# Nanobody variants against a MerR family protein

The target is a MerR helix-turn-helix family regulatory protein from Bacteroidota. Its binding site spans helices, strands and loops, mixing nonpolar side chains with polar ones, including several glutamates.

Target sequence: MAQQELIVIETLCSHYEIEVSFVDSLYSLGLIEIHTVEQTRFISEEKVADLEKMIRIHQELEVNPEGIDVIFNLLRKVDDLKSELTATQNRLRRYELENQ

Starting nanobody sequence: EVQLVESGGGVVQPGGSLRLSCAASGFTLSKAPMYWYRQAAGIERELIASIFPNGNTYYVDSVKGRFTISRDNSENTMYLQMNSLRAEDTGLYYCAKLVYRLRFTGPGVTKAGYWGQGTLVTVSS

Computed backbone of the complex, before any changes:
């Protein structure tokens, strides 16, 4: 686990000018993972882009954390459907080549 | 391994412009918060600008409006465009990737800052 790189939550909150309470709400909903070490809270660097997306939705669209949870669940469902469509199209294309 | 290499420094007159580059290897630059620092002689390094993965930028007041941070993701390179340069902008400029890691033994974290070698900017008449 020594390879996991972490960013201080307070630093990120200052950069985006957001309340720590907003990040706390995302955590309690299970939208983000937080590592707490010696009273300092961290997010994995690889997850910063996801948090930034949630922050943008909150700040630009005035969506609360519960709404963000719904949005992410729906986006995941859309991604799943796109993946199934692609897989189906690939199977069809393969079938057409095999039956020439 | 993470490596950062600055370039583009030089001597310029007040009011002039320079463009600094920070070439990164060993990680995807666009997925990490990245920083520019500068260090004048006899003074500690100071943060001057940052860019986060979504492209959002921050500048300290002394450079806001004069400096612009940007990146080219296809070249894995970050830039600092410096305009309207002043004598007080003279110094060694560093790019940095600043992170922490959980300590392997015991509680706590270890700082894992990655810095380039610096590129010297001299603003003189």
């Amino acid at each position: 686990m020594a390879q996991q790189e972490l960013i201080v939550i307070e630093t990120l909150c200052s950069h985006y000018e957001i309340e720590v309470s907003f990040v706390d709400s995302l955590y309690s909903l299970g939208l983000i993972e937080i590592h707490t070490v010696e009273q300092t809270r961290f997010i994995s660097e690889e997850k910063v882009a996801d948090l930034e997306k949630m922050i943008r939705i909150h700040q630009e669209l005035e969506v609360n954390p519960e709404g963000i949870d719904v949005i992410f669940n729906l986006l995941r469902k859309v991604d799943d459907l796109k993946s199934e469509l692609t897989a189906t199209q690939n199977r069809l294309r393969r079938y057409e080549l095999e039956n020439q | 391994e993470v490596q950062l290499v600055e370039s583009g420094g030089g001597v310029v007159q007040p009011g002039g412009s320079l463009r600094l580059s920070c070439a990164a290897s060993g990680f995807t630059l666009s997925k990490a918060p990245m920083y520019w620092y500068r260090q004048a002689a006899g003074i500690e390094r100071e943060l001057i600008a940052s860019i986060f993965p979504n492209g959002n930028t921050y500048y300290v007041d002394s450079v806001k409006g004069r400096f612009t941070i940007s990146r080219d993701n296809s070249e894995n390179t970050m830039y600092l465009q410096m305009n309207s340069l002043r004598a007080e902008d003279t110094g060694l400029y560093y790019c940095a990737k600043l992170v922490y890691r959980l300590r392997f033994t015991g509680p706590g974290v270890t700082k894992a800052g990655y810095w380039g070698q610096g590129t010297l900017v001299t603003v003189s008449s």

The nanobody meets this site with its three binding loops, CDR1, CDR2 and CDR3. Residues are numbered sequentially along each chain, not by an antibody scheme. Each step makes one mutation in the baseline, the best design so far, and is compared with it. All structures and effects on binding are computed predictions, plausible but not measured.

## 1. Ser50Thr

What happens when Ser50Thr adds a methyl group in the binder's CDR2?

Result: Predicted affinity is lower, and the starting design remains the baseline. Ser50 hydrogen bonds to target His15. Threonine keeps the hydroxyl, but its branch may make that bond harder to form; the variant has no reliable pose in which to check this.

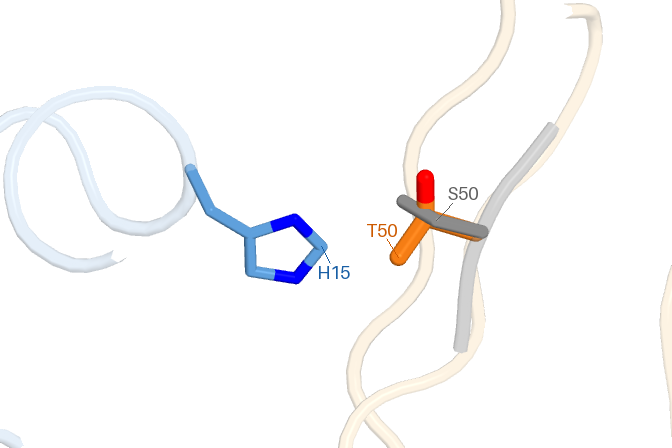
Ser50Thr overlaid on the baseline pose near target His15, with the old side chain gray, the new one orange and target residues blue. In every panel, a dashed line is a polar contact in that particular model; the discussion ignores those that don't recur across predictions.

## 2. Asn56Ser

How does Asn56Ser, a shorter polar side chain in CDR2, fare?

Result: It is predicted to strengthen binding and becomes the baseline. Asn56 simply rests against target Tyr16. Serine keeps that contact and adds hydrogen bonds to target His15 and Tyr16, plus a backbone hydrogen bond to His15. Its compact hydroxyl probably fits these polar rings better than the longer amide does.

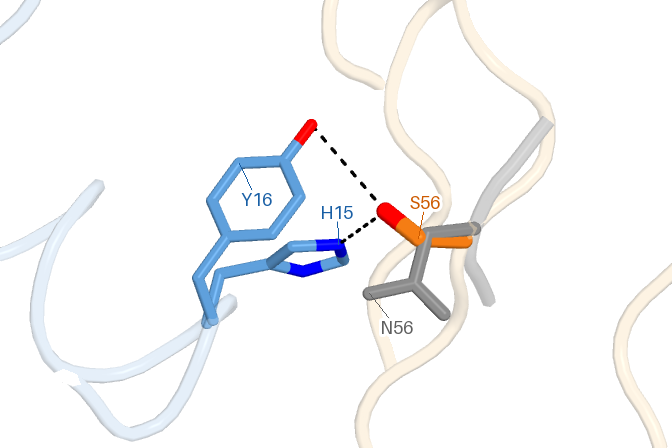
Asn56Ser beside target His15 and Tyr16.

## 3. Tyr100Pro

What does Tyr100Pro do in CDR3?

Result: Predicted affinity is much lower, so tyrosine stays. Tyr100 lies against target Val8 and Phe42, and its backbone hydrogen bonds to that of target Leu6. The proline variant cannot be placed confidently. Losing the aromatic ring is a likely cause, and proline's constrained backbone may add to it.

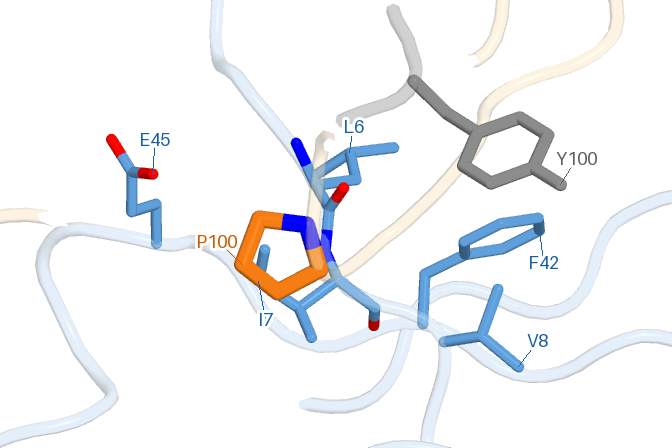
Tyr100Pro on the baseline pose, with target Leu6, Ile7, Val8, Phe42 and Glu45.

## 4. Tyr100Ala

What if Tyr100Ala trims the same side chain to a methyl group?

Result: This is predicted to weaken binding greatly and is dropped. No dependable pose emerges, although alanine can make ordinary backbone hydrogen bonds. That suggests the ring's contact with target Val8 and Phe42 matters in itself.

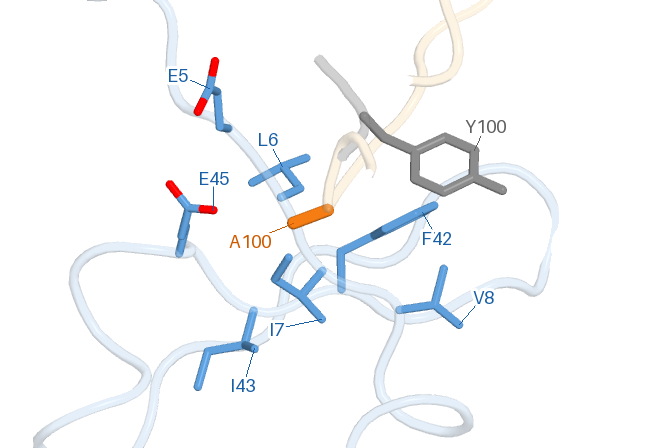
Tyr100Ala on the baseline pose, with target residues including Leu6, Val8 and Phe42.

## 5. Tyr100Arg

How does a long, charged side chain, Tyr100Arg, compare?

Result: Predicted affinity is far lower, and the baseline stands. The variant's placement is uncertain, but a positive charge is presumably a poor substitute for a ring against nonpolar target Val8 and Phe42.

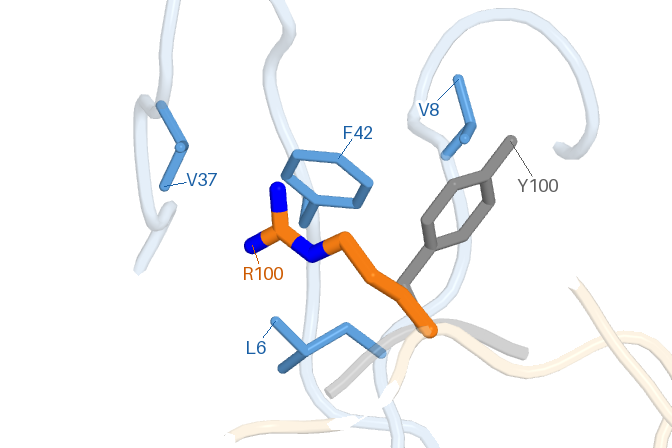
Tyr100Arg on the baseline pose, with target Leu6, Val8, Val37 and Phe42.

## 6. Pro53Asn

What follows from Pro53Asn in CDR2?

Result: The mutation is predicted to weaken binding sharply, so proline is kept. Pro53 sits against Val48 and Glu52 on a target helix, whereas the variant has no trustworthy pose. Polar, more flexible asparagine may sacrifice both that fit and the loop's shape.

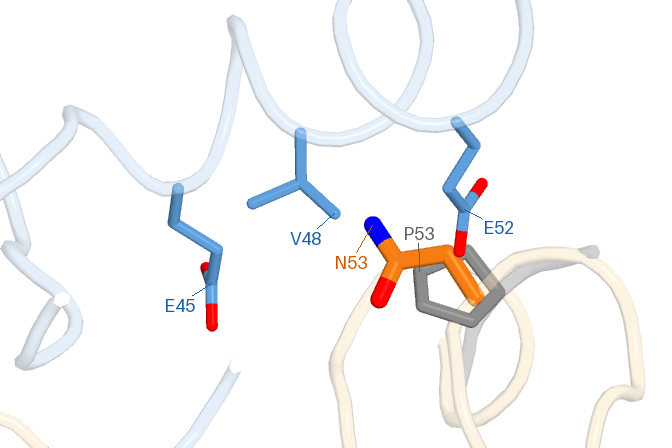
Pro53Asn on the baseline pose, with target Glu45, Val48 and Glu52.

## 7. Arg101His

What is the effect of Arg101His in CDR3?

Result: Predicted affinity is much lower, and arginine remains. Arg101 touches target Gln3 and forms a salt bridge with target Glu5. Histidine is shorter and mostly neutral, so it probably suits the glutamate less well, though its own contacts cannot be assigned.

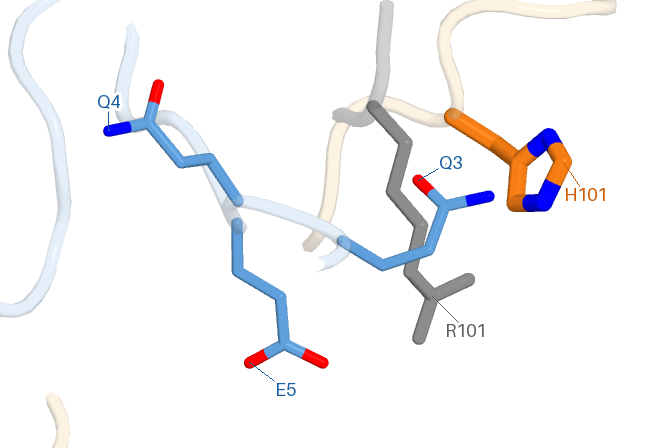
Arg101His on the baseline pose, with target Gln3, Gln4 and Glu5.

## 8. Pro33Lys

How does the design respond to Pro33Lys in CDR1?

Result: Binding is predicted to weaken greatly, and the mutation is set aside. Pro33 nestles against target Ile7 and Glu45. Lysine could in principle pair with the glutamate, yet no convincing complex is modelled. The position may need proline's compact, rigid shape.

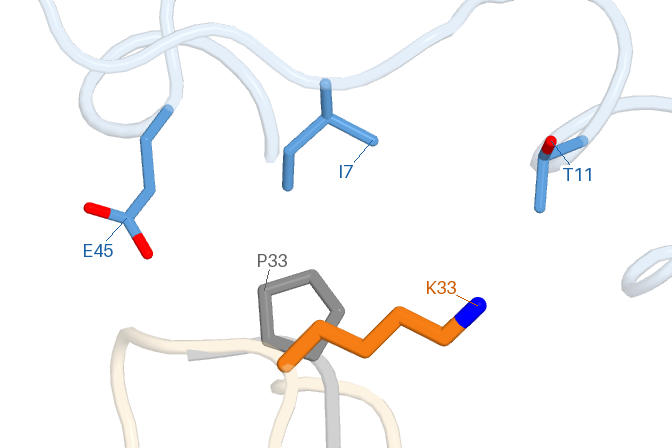
Pro33Lys beside target Ile7, Thr11 and Glu45.

## 9. Pro33Gly

What if Pro33Gly removes that side chain altogether?

Result: Predicted affinity is far lower, so Pro33 stays. The pose is again uncertain. Glycine offers no side chain to target Ile7 or Glu45 and loosens the backbone, so excess bulk alone seems unlikely to explain both losses here.

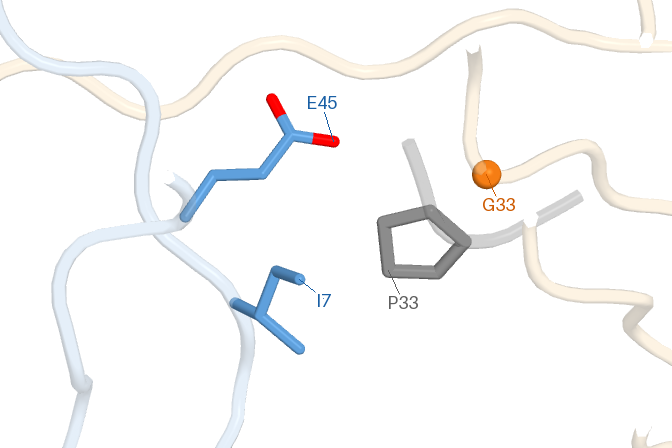
Pro33Gly beside target Ile7 and Glu45.

## 10. Tyr100Met

What does Tyr100Met, a flexible nonpolar side chain in CDR3, bring?

Result: It is predicted to weaken binding severely and is not kept. Methionine is chemically compatible with target Val8 and Phe42, but the variant finds no reliable placement. Taken with proline, alanine and arginine, it points to a need for tyrosine's broad, flat ring.

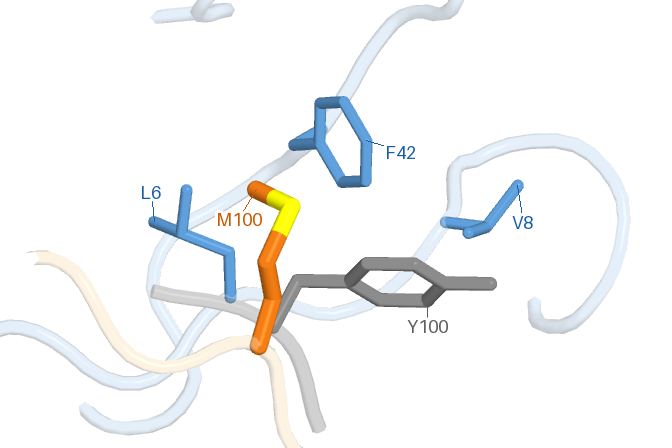
Tyr100Met on the baseline pose, with target Leu6, Val8 and Phe42.

## 11. Phe52Ser

How does Phe52Ser in CDR2 affect the design?

Result: Predicted affinity is much lower, leaving the baseline in place. Phe52 contacts target Leu12, His15 and Tyr16. The variant's contacts are unresolved, but a small polar serine presumably leaves much of this helical patch uncovered.

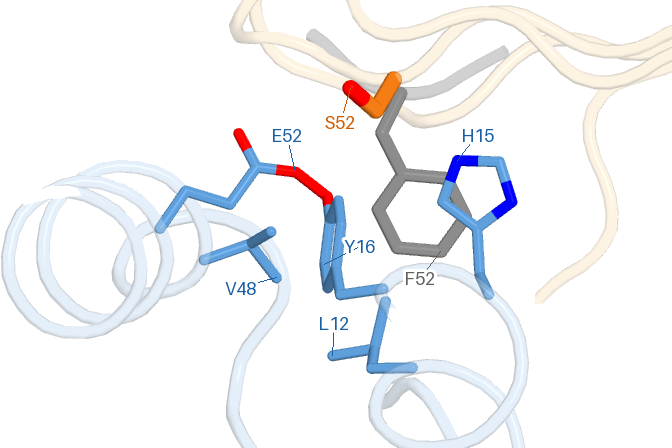
Phe52Ser with target Leu12, His15, Tyr16, Val48 and Glu52.

## 12. Arg101Lys

What happens when Arg101Lys exchanges one positive CDR3 side chain for another?

Result: Predicted affinity is essentially unchanged, and the baseline keeps arginine. Lysine still touches target Gln3 and Glu5, although the salt bridge is no longer modelled. Set beside histidine, this suggests that length and positive charge count for more than that exact bridge.

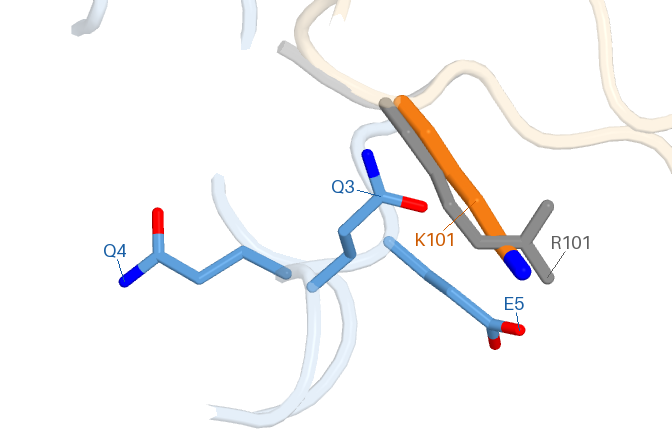
Arg101Lys with target Gln3, Gln4 and Glu5.

## 13. Tyr35His

What comes of Tyr35His, a smaller ring in CDR1?

Result: It is predicted to weaken binding, so tyrosine is retained. Tyr35 leans on target Thr11, while histidine makes no consistent target contact.

Elsewhere, binder Pro33 loses its contact with target Glu45, and target His15 loses its hydrogen bond to binder Ser50 and its backbone hydrogen bond with binder Ser56. In exchange, binder Ala32 meets target Glu45, binder Asn54 meets target Tyr16, and binder Tyr114 hydrogen bonds to target Glu5. These gains apparently do not cover the losses.

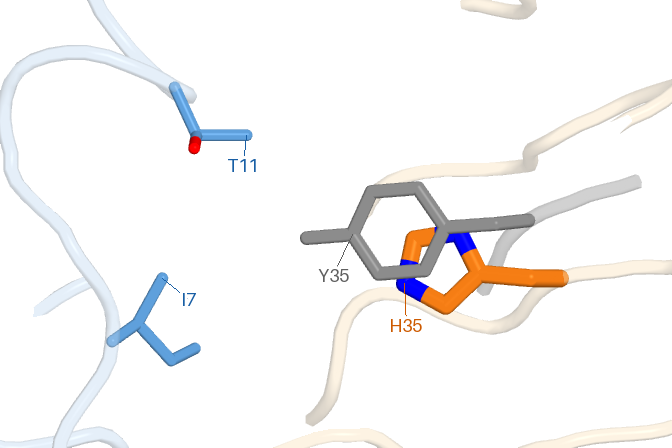
Tyr35His beside target Ile7 and Thr11.

## 14. Tyr35Asn

How does an amide at this position, Tyr35Asn, compare?

Result: Predicted affinity is far lower, and the mutation is discarded. The variant cannot be positioned reliably. Asparagine probably falls short of target Thr11, and its lack of a ring may explain why it costs more than histidine.

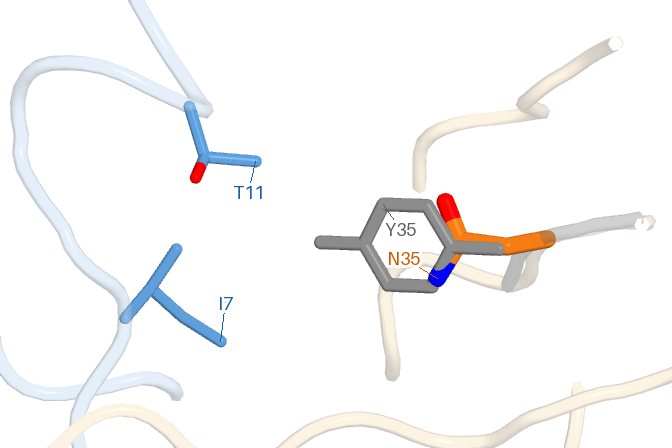
Tyr35Asn on the baseline pose, with target Ile7 and Thr11.

## 15. Gly108Val

What if Gly108Val adds a branched side chain to CDR3?

Result: This is predicted to weaken binding greatly, so glycine stays. Gly108 only grazes target Val37 and Glu38, and the variant has no dependable pose. Such faint contacts do not explain the loss; the loop may need a backbone shape that glycine adopts easily.

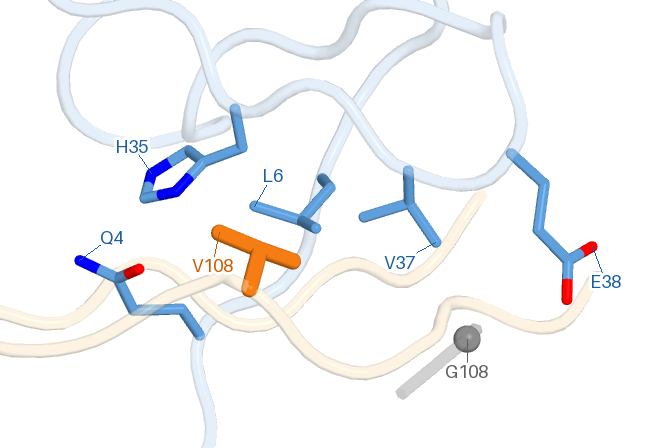
Gly108Val on the baseline pose, with target Gln4, Leu6, His35, Val37 and Glu38.

## 16. Gly108Leu

What about Gly108Leu, which branches farther from the backbone?

Result: Predicted affinity is again much lower, and the baseline holds. No credible pose shows leucine building on glycine's light contact with target Val37 and Glu38. Crowding or altered loop geometry could account for both mutations.

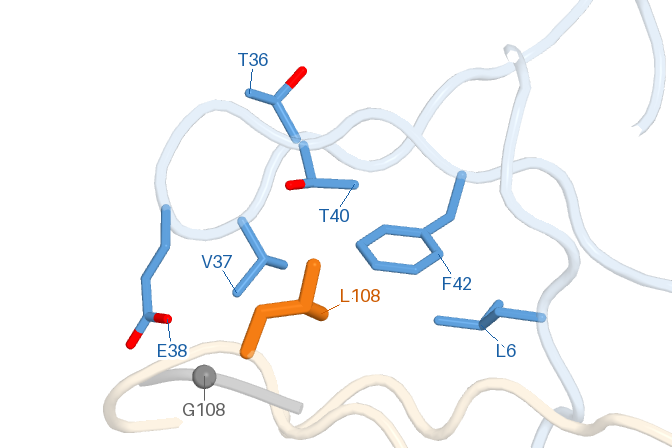
Gly108Leu on the baseline pose, with target residues including Val37, Glu38 and Phe42.

## 17. Asn54Ser

What does shortening a CDR2 side chain through Asn54Ser do?

Result: Predicted affinity is much higher, and this variant becomes the baseline. Asn54 rests against target Glu52 and makes a backbone hydrogen bond to it. Serine preserves both interactions and adds hydrogen bonds to target Tyr16 and Glu52, while binder Ser56 gives up its bond to Tyr16. A hydroxyl can both donate and accept, and linking these two target residues plausibly outweighs that loss.

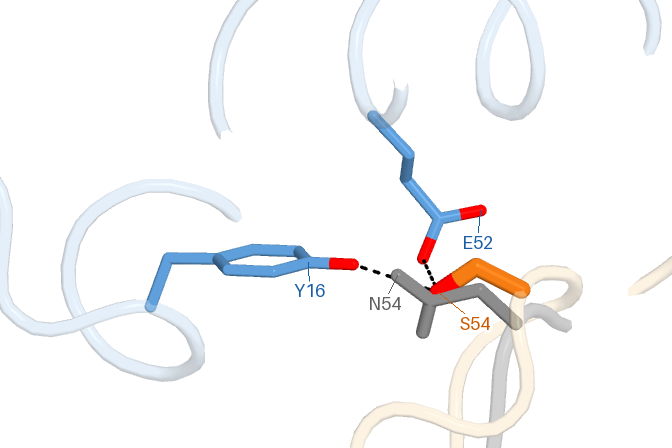
Asn54Ser beside target Tyr16 and Glu52.

## The best design

The best design overall carries Asn56Ser and Asn54Ser. Its predicted affinity is much higher than that of the start, and its interface is modelled with moderate confidence.

Final nanobody sequence: EVQLVESGGGVVQPGGSLRLSCAASGFTLSKAPMYWYRQAAGIERELIASIFPSGSTYYVDSVKGRFTISRDNSENTMYLQMNSLRAEDTGLYYCAKLVYRLRFTGPGVTKAGYWGQGTLVTVSS

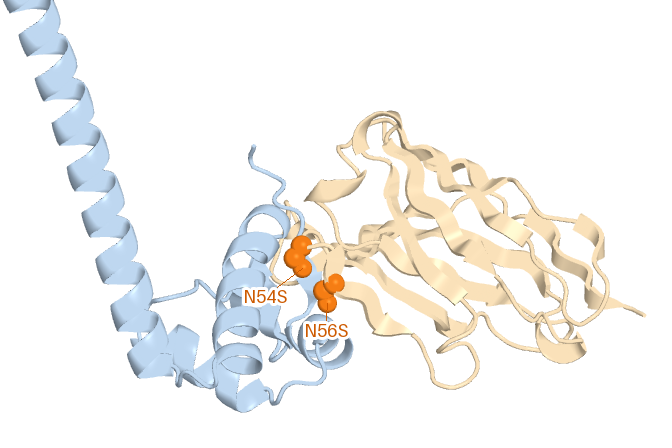
The whole final complex, with the target pale blue, the binder pale orange and side chains that differ from the start as orange spheres.

## What does this target want from a binder?

Along the target's helices, the predictions favor small hydroxyl side chains around a nonpolar core. Binder Ser50 and Ser56 hydrogen bond to target His15, and binder Ser54 links target Tyr16 and Glu52. Serine is preferred over threonine at 50 and over asparagine at 54 and 56. The core is binder Phe52, which spans target Leu12, His15, Tyr16, Val48 and Glu52 in the final design, with rigid Pro53 beside it.

Along the target's strands and nearby loop, they favor an aromatic binder Tyr100 over target Val8 and Phe42, its backbone paired with target Leu6. Binder position 101 suits a long, positive side chain, arginine or lysine, near target Glu5. Binder Lys97 also forms salt bridges with target Glu5 and Glu45, though no step tests it. In CDR1, the preference is for compact Pro33 against target Ile7 and Glu45, and the full reach of Tyr35 toward target Thr11.

The predictions argue against replacing these aromatic residues or either contacting proline, and against adding bulk at binder Gly108, even though that residue scarcely meets the target.